Biochemist: The target is a DUF86 domain-containing protein from Alphaproteobacteria.

Target sequence: MPSSNPKQRYKDIIKSISDIYDDLSDMKFEDLLKDGKTFRSVVYSLQTISEAAVKLGYHAEEHASNVDWRSIRGFGNISRHDYGEVSPVIIWETVHNDLPILVTECQNIIEKLENSPNPDGSNPIKGKL

Starting binder: MRRRPDRNRVGNPFALLIAATAIFSKERRGELSDEDRLALADLRRYLATGDLDAADRFFERMQ

This is the structural model for those sequences.
Amino acid sequence: MPSSNPKQRYKDIIKSISDIYDDLSDMKFEDLLKDGKTFRSVVYSLQTISEAAVKLGYHAEEHASNVDWRSIRGFGNISRHDYGEVSPVIIWETVHNDLPILVTECQNIIEKLENSPNPDGSNPIKGKL
Amino acid sequence: MRRRPDRNRVGNPFALLIAATAIFSKERRGELSDEDRLALADLRRYLATGDLDAADRFFERMQ
Repeated sequence: MPSSNPKQRYKDIIKSISDIYDDLSDMKFEDLLKDGKTFRSVVYSLQTISEAAVKLGYHAEEHASNVDWRSIRGFGNISRHDYGEVSPVIIWETVHNDLPILVTECQNIIEKLENSPNPDGSNPIKGKL
Repeated sequence: MRRRPDRNRVGNPFALLIAATAIFSKERRGELSDEDRLALADLRRYLATGDLDAADRFFERMQ
């Protein structure tokens, strides 16, 4: 079954990205290498993004076909099984170079869903009551 | 040097992360093929120097 509330799944992705940036704040890469708690928190937030993408199913591809949703979903599994091999350098590049684009894509989808009252599992209009 | 289409970057960050984790896991298990060793060399060059062409070659080998 696809998610009954895809709008909320995109919001969950945006929130998780915000949490990553809050955790990293003004940290330099060298600081991250020495801060296992922050690194673990960032990986957890990326896993949360991955889980939201799993719950979205094909809704995500239908609404943002230029995002590699399959790879986003795959990260949750590989990072749980091979956590010790997750590269801090690649995490750092992903966070700083690519997550802002994912935020923009999710925001665009949310805006379109709010303008489309179709019951594709979304109830954004009724939240105002 | 060289230019990359920005479109290739939107979907690549998680794919690169997955592929790198997979090759490091293969290395730890002693399961690298000859092709995997070439890919690992490119990945290590990227990690040591920031060589984006090496990262691109690594990603291409892992497909």

All structures and binding outcomes here are computed, not measured.

The first mutation is Y46Q, where the binder's second helix grazes target E93. Is my colleague right that it binds more poorly than the parent?

Structural biologist: Yes, by prediction. The variant finds no reliable binding position. So light a contact hardly explains that; perhaps the ring supports the binder's fold.

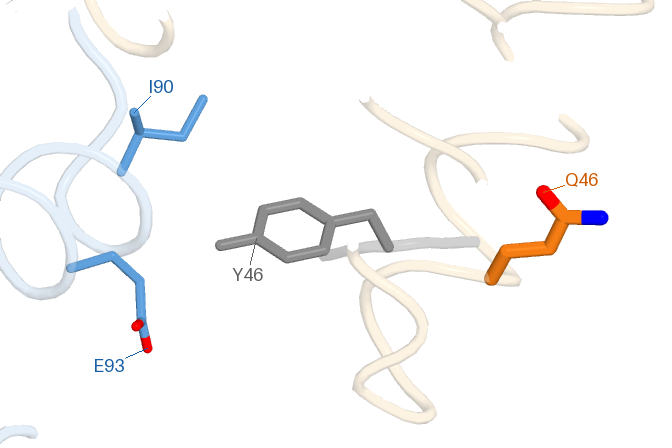
Y46Q overlaid on the parent's pose near target I90 and E93, with the old side chain gray, the new orange and target residues blue. These views use one predicted model apiece and draw its polar contacts as dashes; only those that persist from model to model count as bonds in the text.

Biochemist: Assume D6N, at a binder loop residue with no lasting target contact. Is binding predicted to drop?

Structural biologist: No, it stays about level. Asparagine makes no lasting contact either, so this charge seems dispensable. We keep the parent.

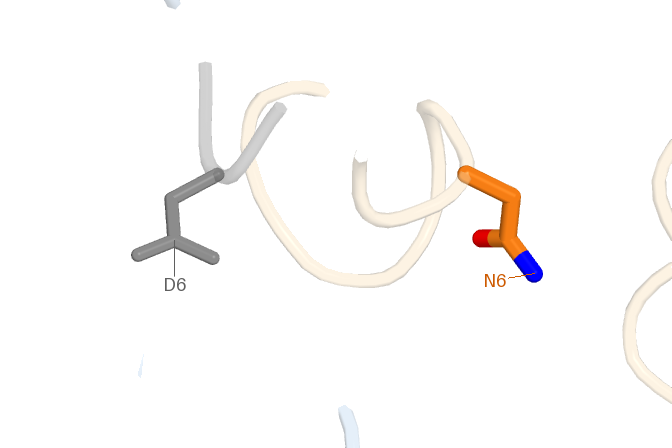
D6N, with the parent overlaid on the new pose and no target residue close enough to draw.

Biochemist: Binder V10, in that loop, rests against target V67 and I101. Is V10M predicted to bind better?

Structural biologist: No, comparably, so valine stays. Methionine gives up those contacts, suggesting they contribute little in this parent.

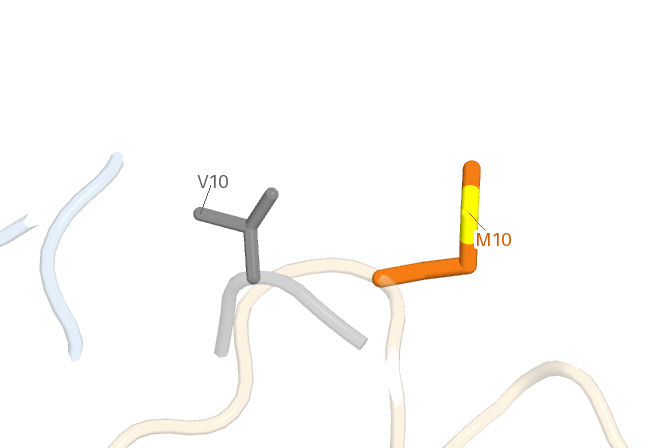
V10M, with the parent overlaid on the new pose and no target residue within drawing range.

Biochemist: Evaluate R28L. This arginine, in the binder's first helix, forms a salt bridge with target E85.

Structural biologist: Predicted affinity decreases, and the placement becomes uncertain. Leucine cannot pair with a carboxylate, so the bridge probably helps anchor the helix.

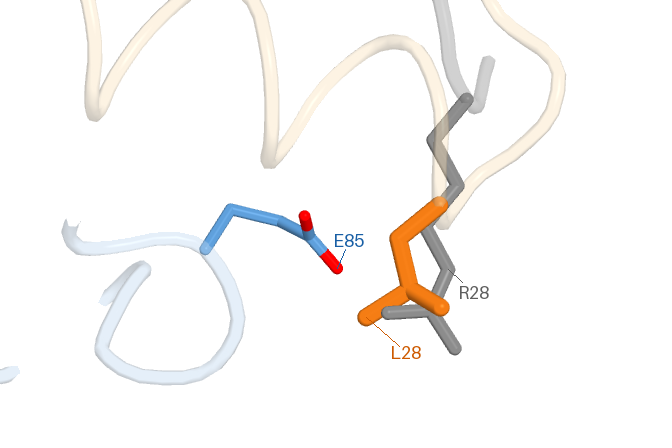
R28L beside target E85.

Biochemist: On that helix, T21 nestles among target I78, D82, E85 and V86. How does T21F change affinity?

Structural biologist: It probably lowers it. No convincing complex emerges, perhaps because the ring overfills a space suited to threonine.

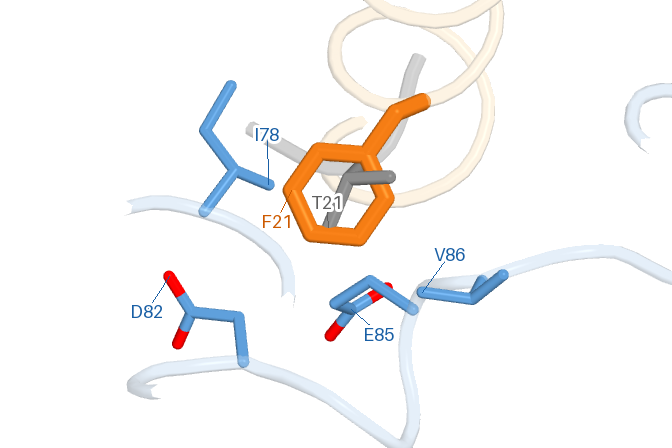
T21F with target I78, D82, E85 and V86.

Biochemist: My colleague expects T21R, beside those same target acids, to bind more poorly than the parent. Is that so?

Structural biologist: Yes, the prediction agrees, again without a dependable pose. With both larger residues faring worse, size seems to outweigh complementary charge.

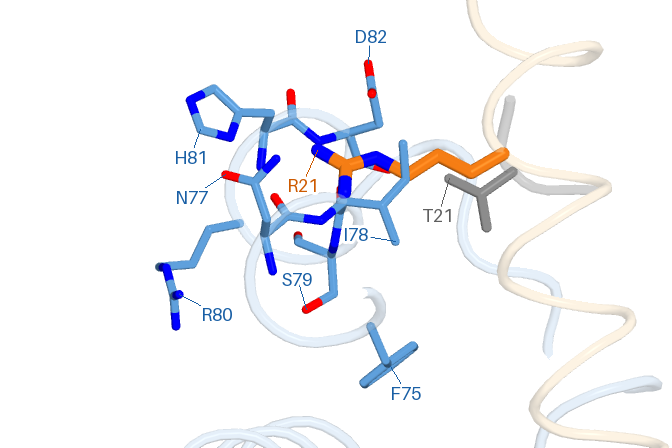
T21R overlaid on the parent's pose near target F75, I78 and D82.

Biochemist: Assume P13K, early in the first helix, where proline touches target T94 and D98. Does predicted binding drop?

Structural biologist: No, it rises greatly, making this the new parent. Lysine keeps those contacts and adds a salt bridge to target E93 and a backbone-mediated hydrogen bond with D98. Binder V10 also reaches target L102. A positive side chain plausibly suits this acidic patch, and lysine has the backbone NH that proline lacks.

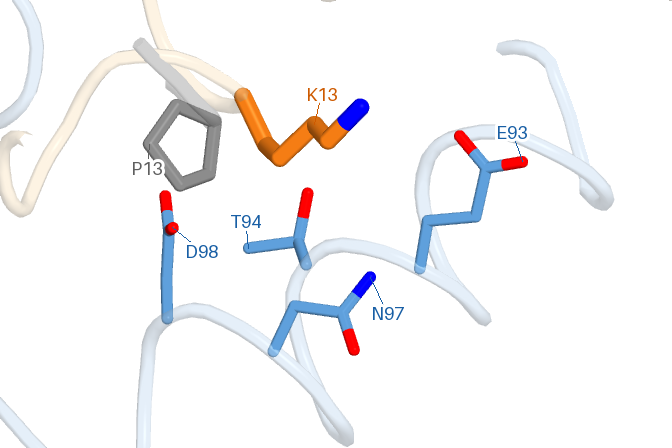
P13K with target E93, T94, N97 and D98.

Biochemist: Binder S25, in the first helix, hydrogen-bonds to target D82. Is S25H predicted to be better?

Structural biologist: No, worse. Histidine keeps the bond and adds packing against D82, so the contacts don't explain the loss.

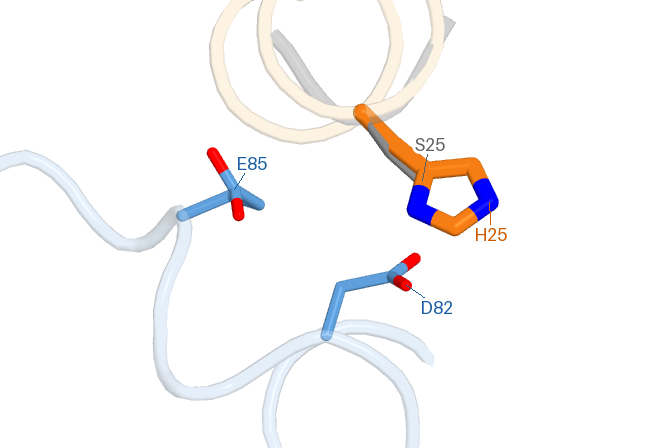
S25H near target D82 and E85.

Biochemist: Evaluate L47A. This second-helix leucine lies against target V89 and I90.

Structural biologist: Predicted affinity falls sharply. Alanine only brushes V89, and target E93 loses its bonds to binder K13 and Y46. Leucine's hydrophobic reach probably steadies this whole edge.

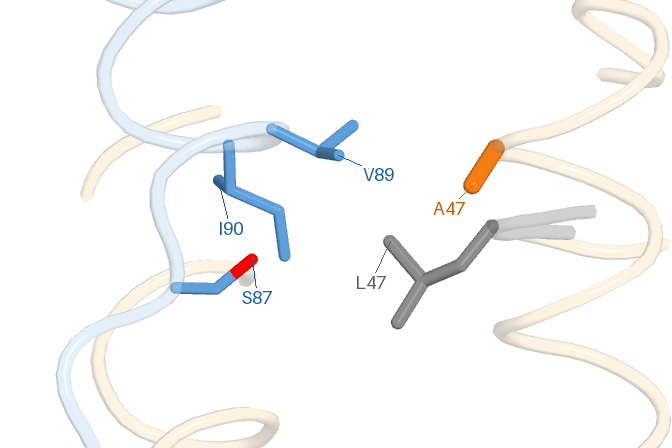
L47A with target S87, V89 and I90.

Biochemist: Binder N12, at the start of the first helix, just skims target D98. How does N12Y change affinity?

Structural biologist: It probably raises it, and we carry it forward. Tyrosine also only skims D98, and binder K13 loses its salt bridge, so the contacts leave the gain unexplained. That bridge appears not to be essential.

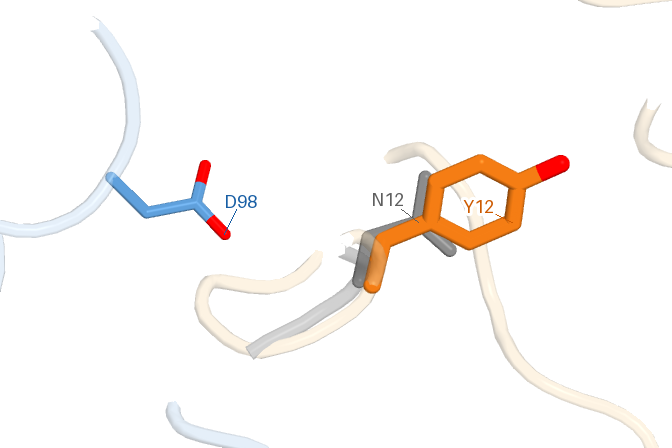
N12Y beside target D98.

Biochemist: Binder loop residue R9 hydrogen-bonds to the backbone of target S65 and V67 and lies along N66 and D68. Does R9G bind more poorly, as my colleague thinks?

Structural biologist: Yes, far more poorly in the model. Glycine holds no lasting contact, and binder V10 loses its backbone bond to target N66. Arginine likely fastens the loops together.

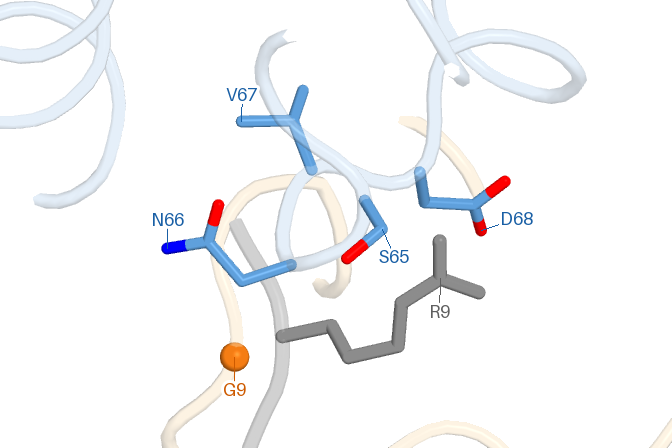
R9G with target S65, N66, V67 and D68.

Biochemist: Assume Y12R, replacing the binder tyrosine that grazes target D98. Is binding predicted to drop?

Structural biologist: Yes, steeply. A backbone-mediated hydrogen bond with D98 appears, but binder R9 stops resting on target N66. Disturbing that loop may cost more than the bond gains.

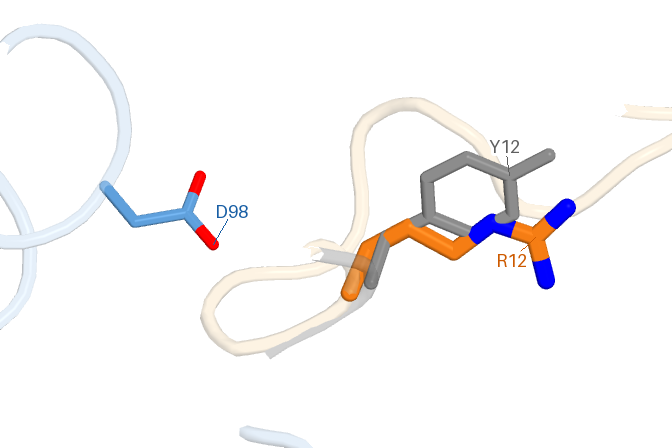
Y12R beside target D98.

Biochemist: Binder loop residue G11 lightly touches target D68, S71 and D98. Is G11S the better predicted binder?

Structural biologist: No, it is much worse. Serine contacts target D68 and I72 and gains a backbone-mediated bond with D98, yet binder R9 again slips off N66. Even a small side chain may displace the loop.

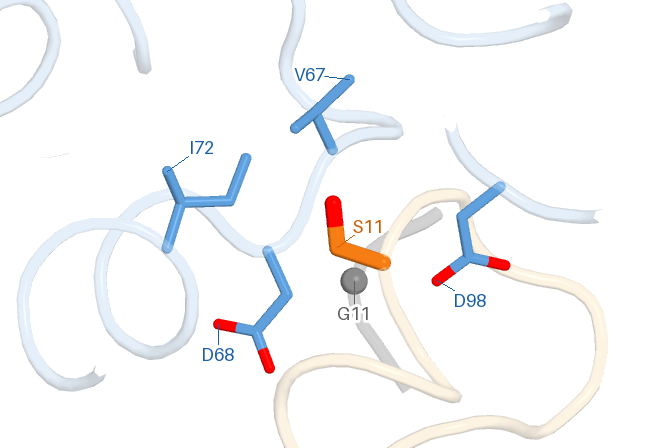
G11S with target V67, D68, I72 and D98.

Biochemist: Evaluate L47W, at the binder leucine covering target V89 and I90.

Structural biologist: Expected affinity decreases greatly. Tryptophan keeps V89 but, like alanine, loses I90. The site seems to need leucine's shape as well as its hydrophobicity.

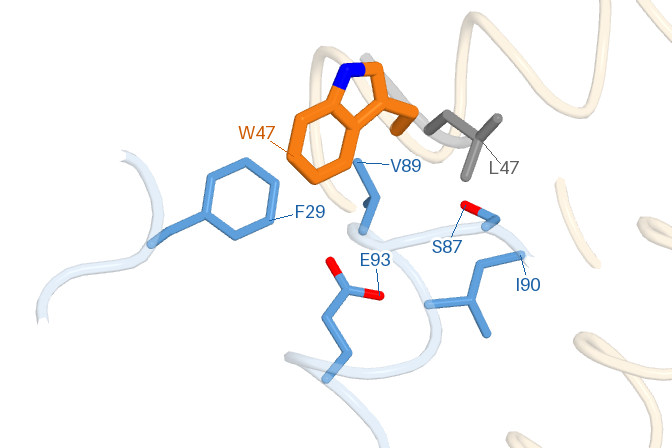
L47W with target F29, V89, I90 and E93.

Biochemist: How does G11T change affinity, at the binder glycine skimming target D68, S71 and D98?

Structural biologist: It probably lowers it a great deal. Threonine bonds to the backbone of target D68 and touches I72, and binder K13 and F14 gain polar contacts. However, binder V10 loses its backbone pairing with target N66 and D68, and R9 leaves N66. As with serine, the loop seems to need glycine's compactness or flexibility.

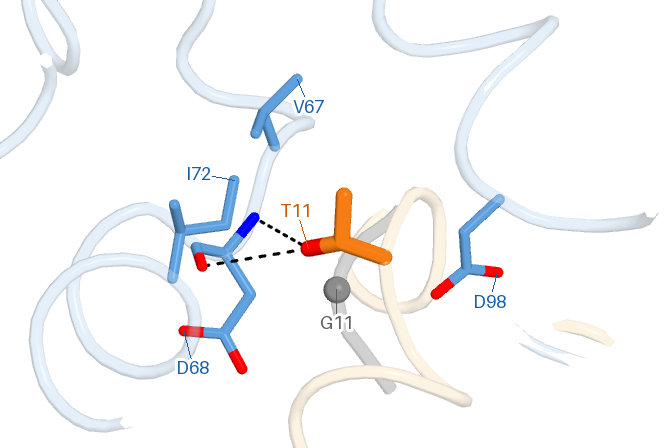
G11T with target V67, D68, I72 and D98.

Biochemist: Binder A20, in the first helix, has marginal contact with target I90. Is my colleague right that A20S binds more poorly?

Structural biologist: No, it is predicted to bind more strongly and becomes the parent. Serine lightly touches target S87 as well as I90. A small polar group may suit this rim, though no new hydrogen bond accounts for the gain.

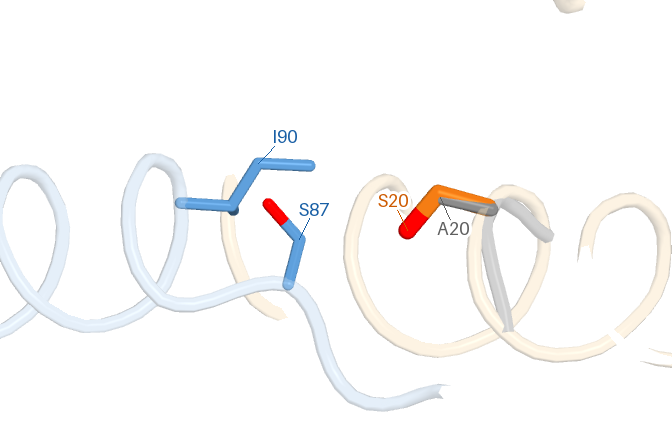
A20S with target S87 and I90.

Biochemist: Assume F24D, where a ring on the first helix leans on target E85. Does predicted binding drop?

Structural biologist: Yes. Aspartate still touches E85, but probably brings charge repulsion while offering less packing surface.

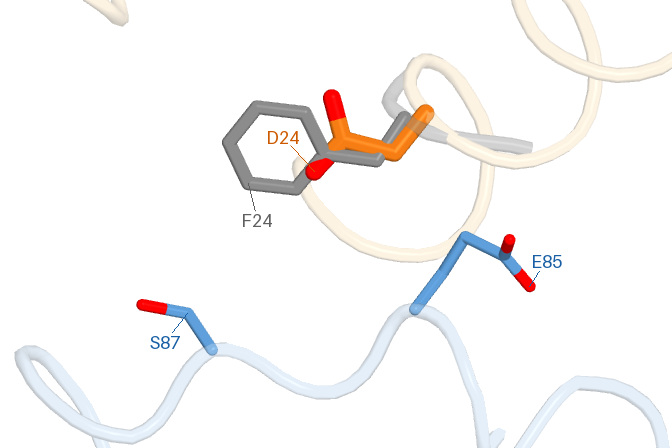
F24D near target E85 and S87.

Biochemist: Binder L17, on the same helix, sits against target F75, I90 and I91. Is L17F predicted to be better?

Structural biologist: No, far worse. The ring keeps F75 but trades I90 and I91 for target I78, S79 and V86. Binder T21 loses target D82, and Y46 its hydrogen bond to E93. The ring probably cannot fit leucine's pocket and shifts the interface.

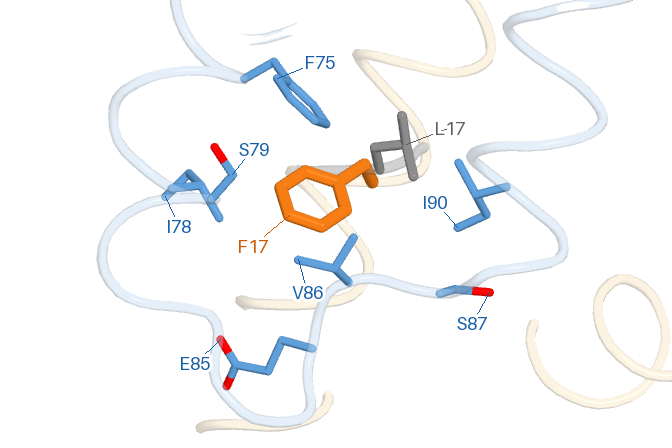
L17F with target F75, I78, S79, V86 and I90.

Biochemist: Which design is best overall?

Structural biologist: N12Y/P13K/A20S, predicted to bind far better than the start, with a confidently modelled interface.

Its sequence: MRRRPDRNRVGYKFALLIASTAIFSKERRGELSDEDRLALADLRRYLATGDLDAADRFFERMQ

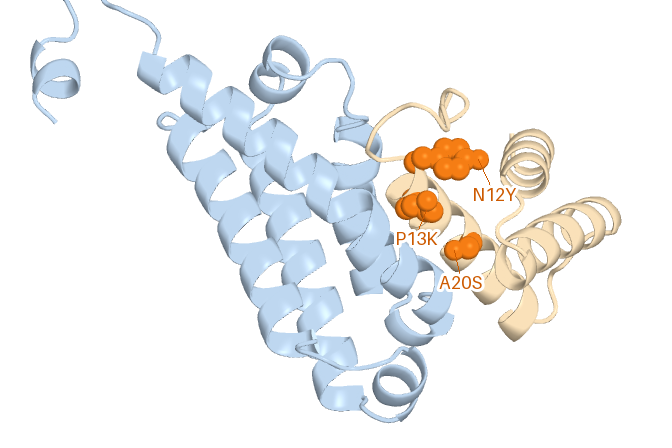
The final complex, with the target pale blue, the binder pale orange and the mutated side chains as orange spheres.

Biochemist: What does this target want from a binder?

Structural biologist: The predictions favor a helix laying hydrophobic F14, L16, L17 and I18 on the target surface around I72, F75, I78 and I90, although only position 17 among those was varied. Leucine is preferred there and at binder 47, against target V89 and I90.

Around that core, they favor binder K13 by target T94 and D98, R28 paired with target E85, F24 against E85, and Y46 bonded to E93. Small polar residues suit binder 20, 21 and 25, and tyrosine suits 12. In the binder's loop, R9 and G11 appear to preserve the fit against target residues 65 to 68.

They disfavor extra bulk at binder 17, 21, 25 and 47, trimming R9 or L47, serine or threonine at 11, arginine at 12 and an acid facing target E85. New contacts often fail to improve predicted binding when established ones are displaced.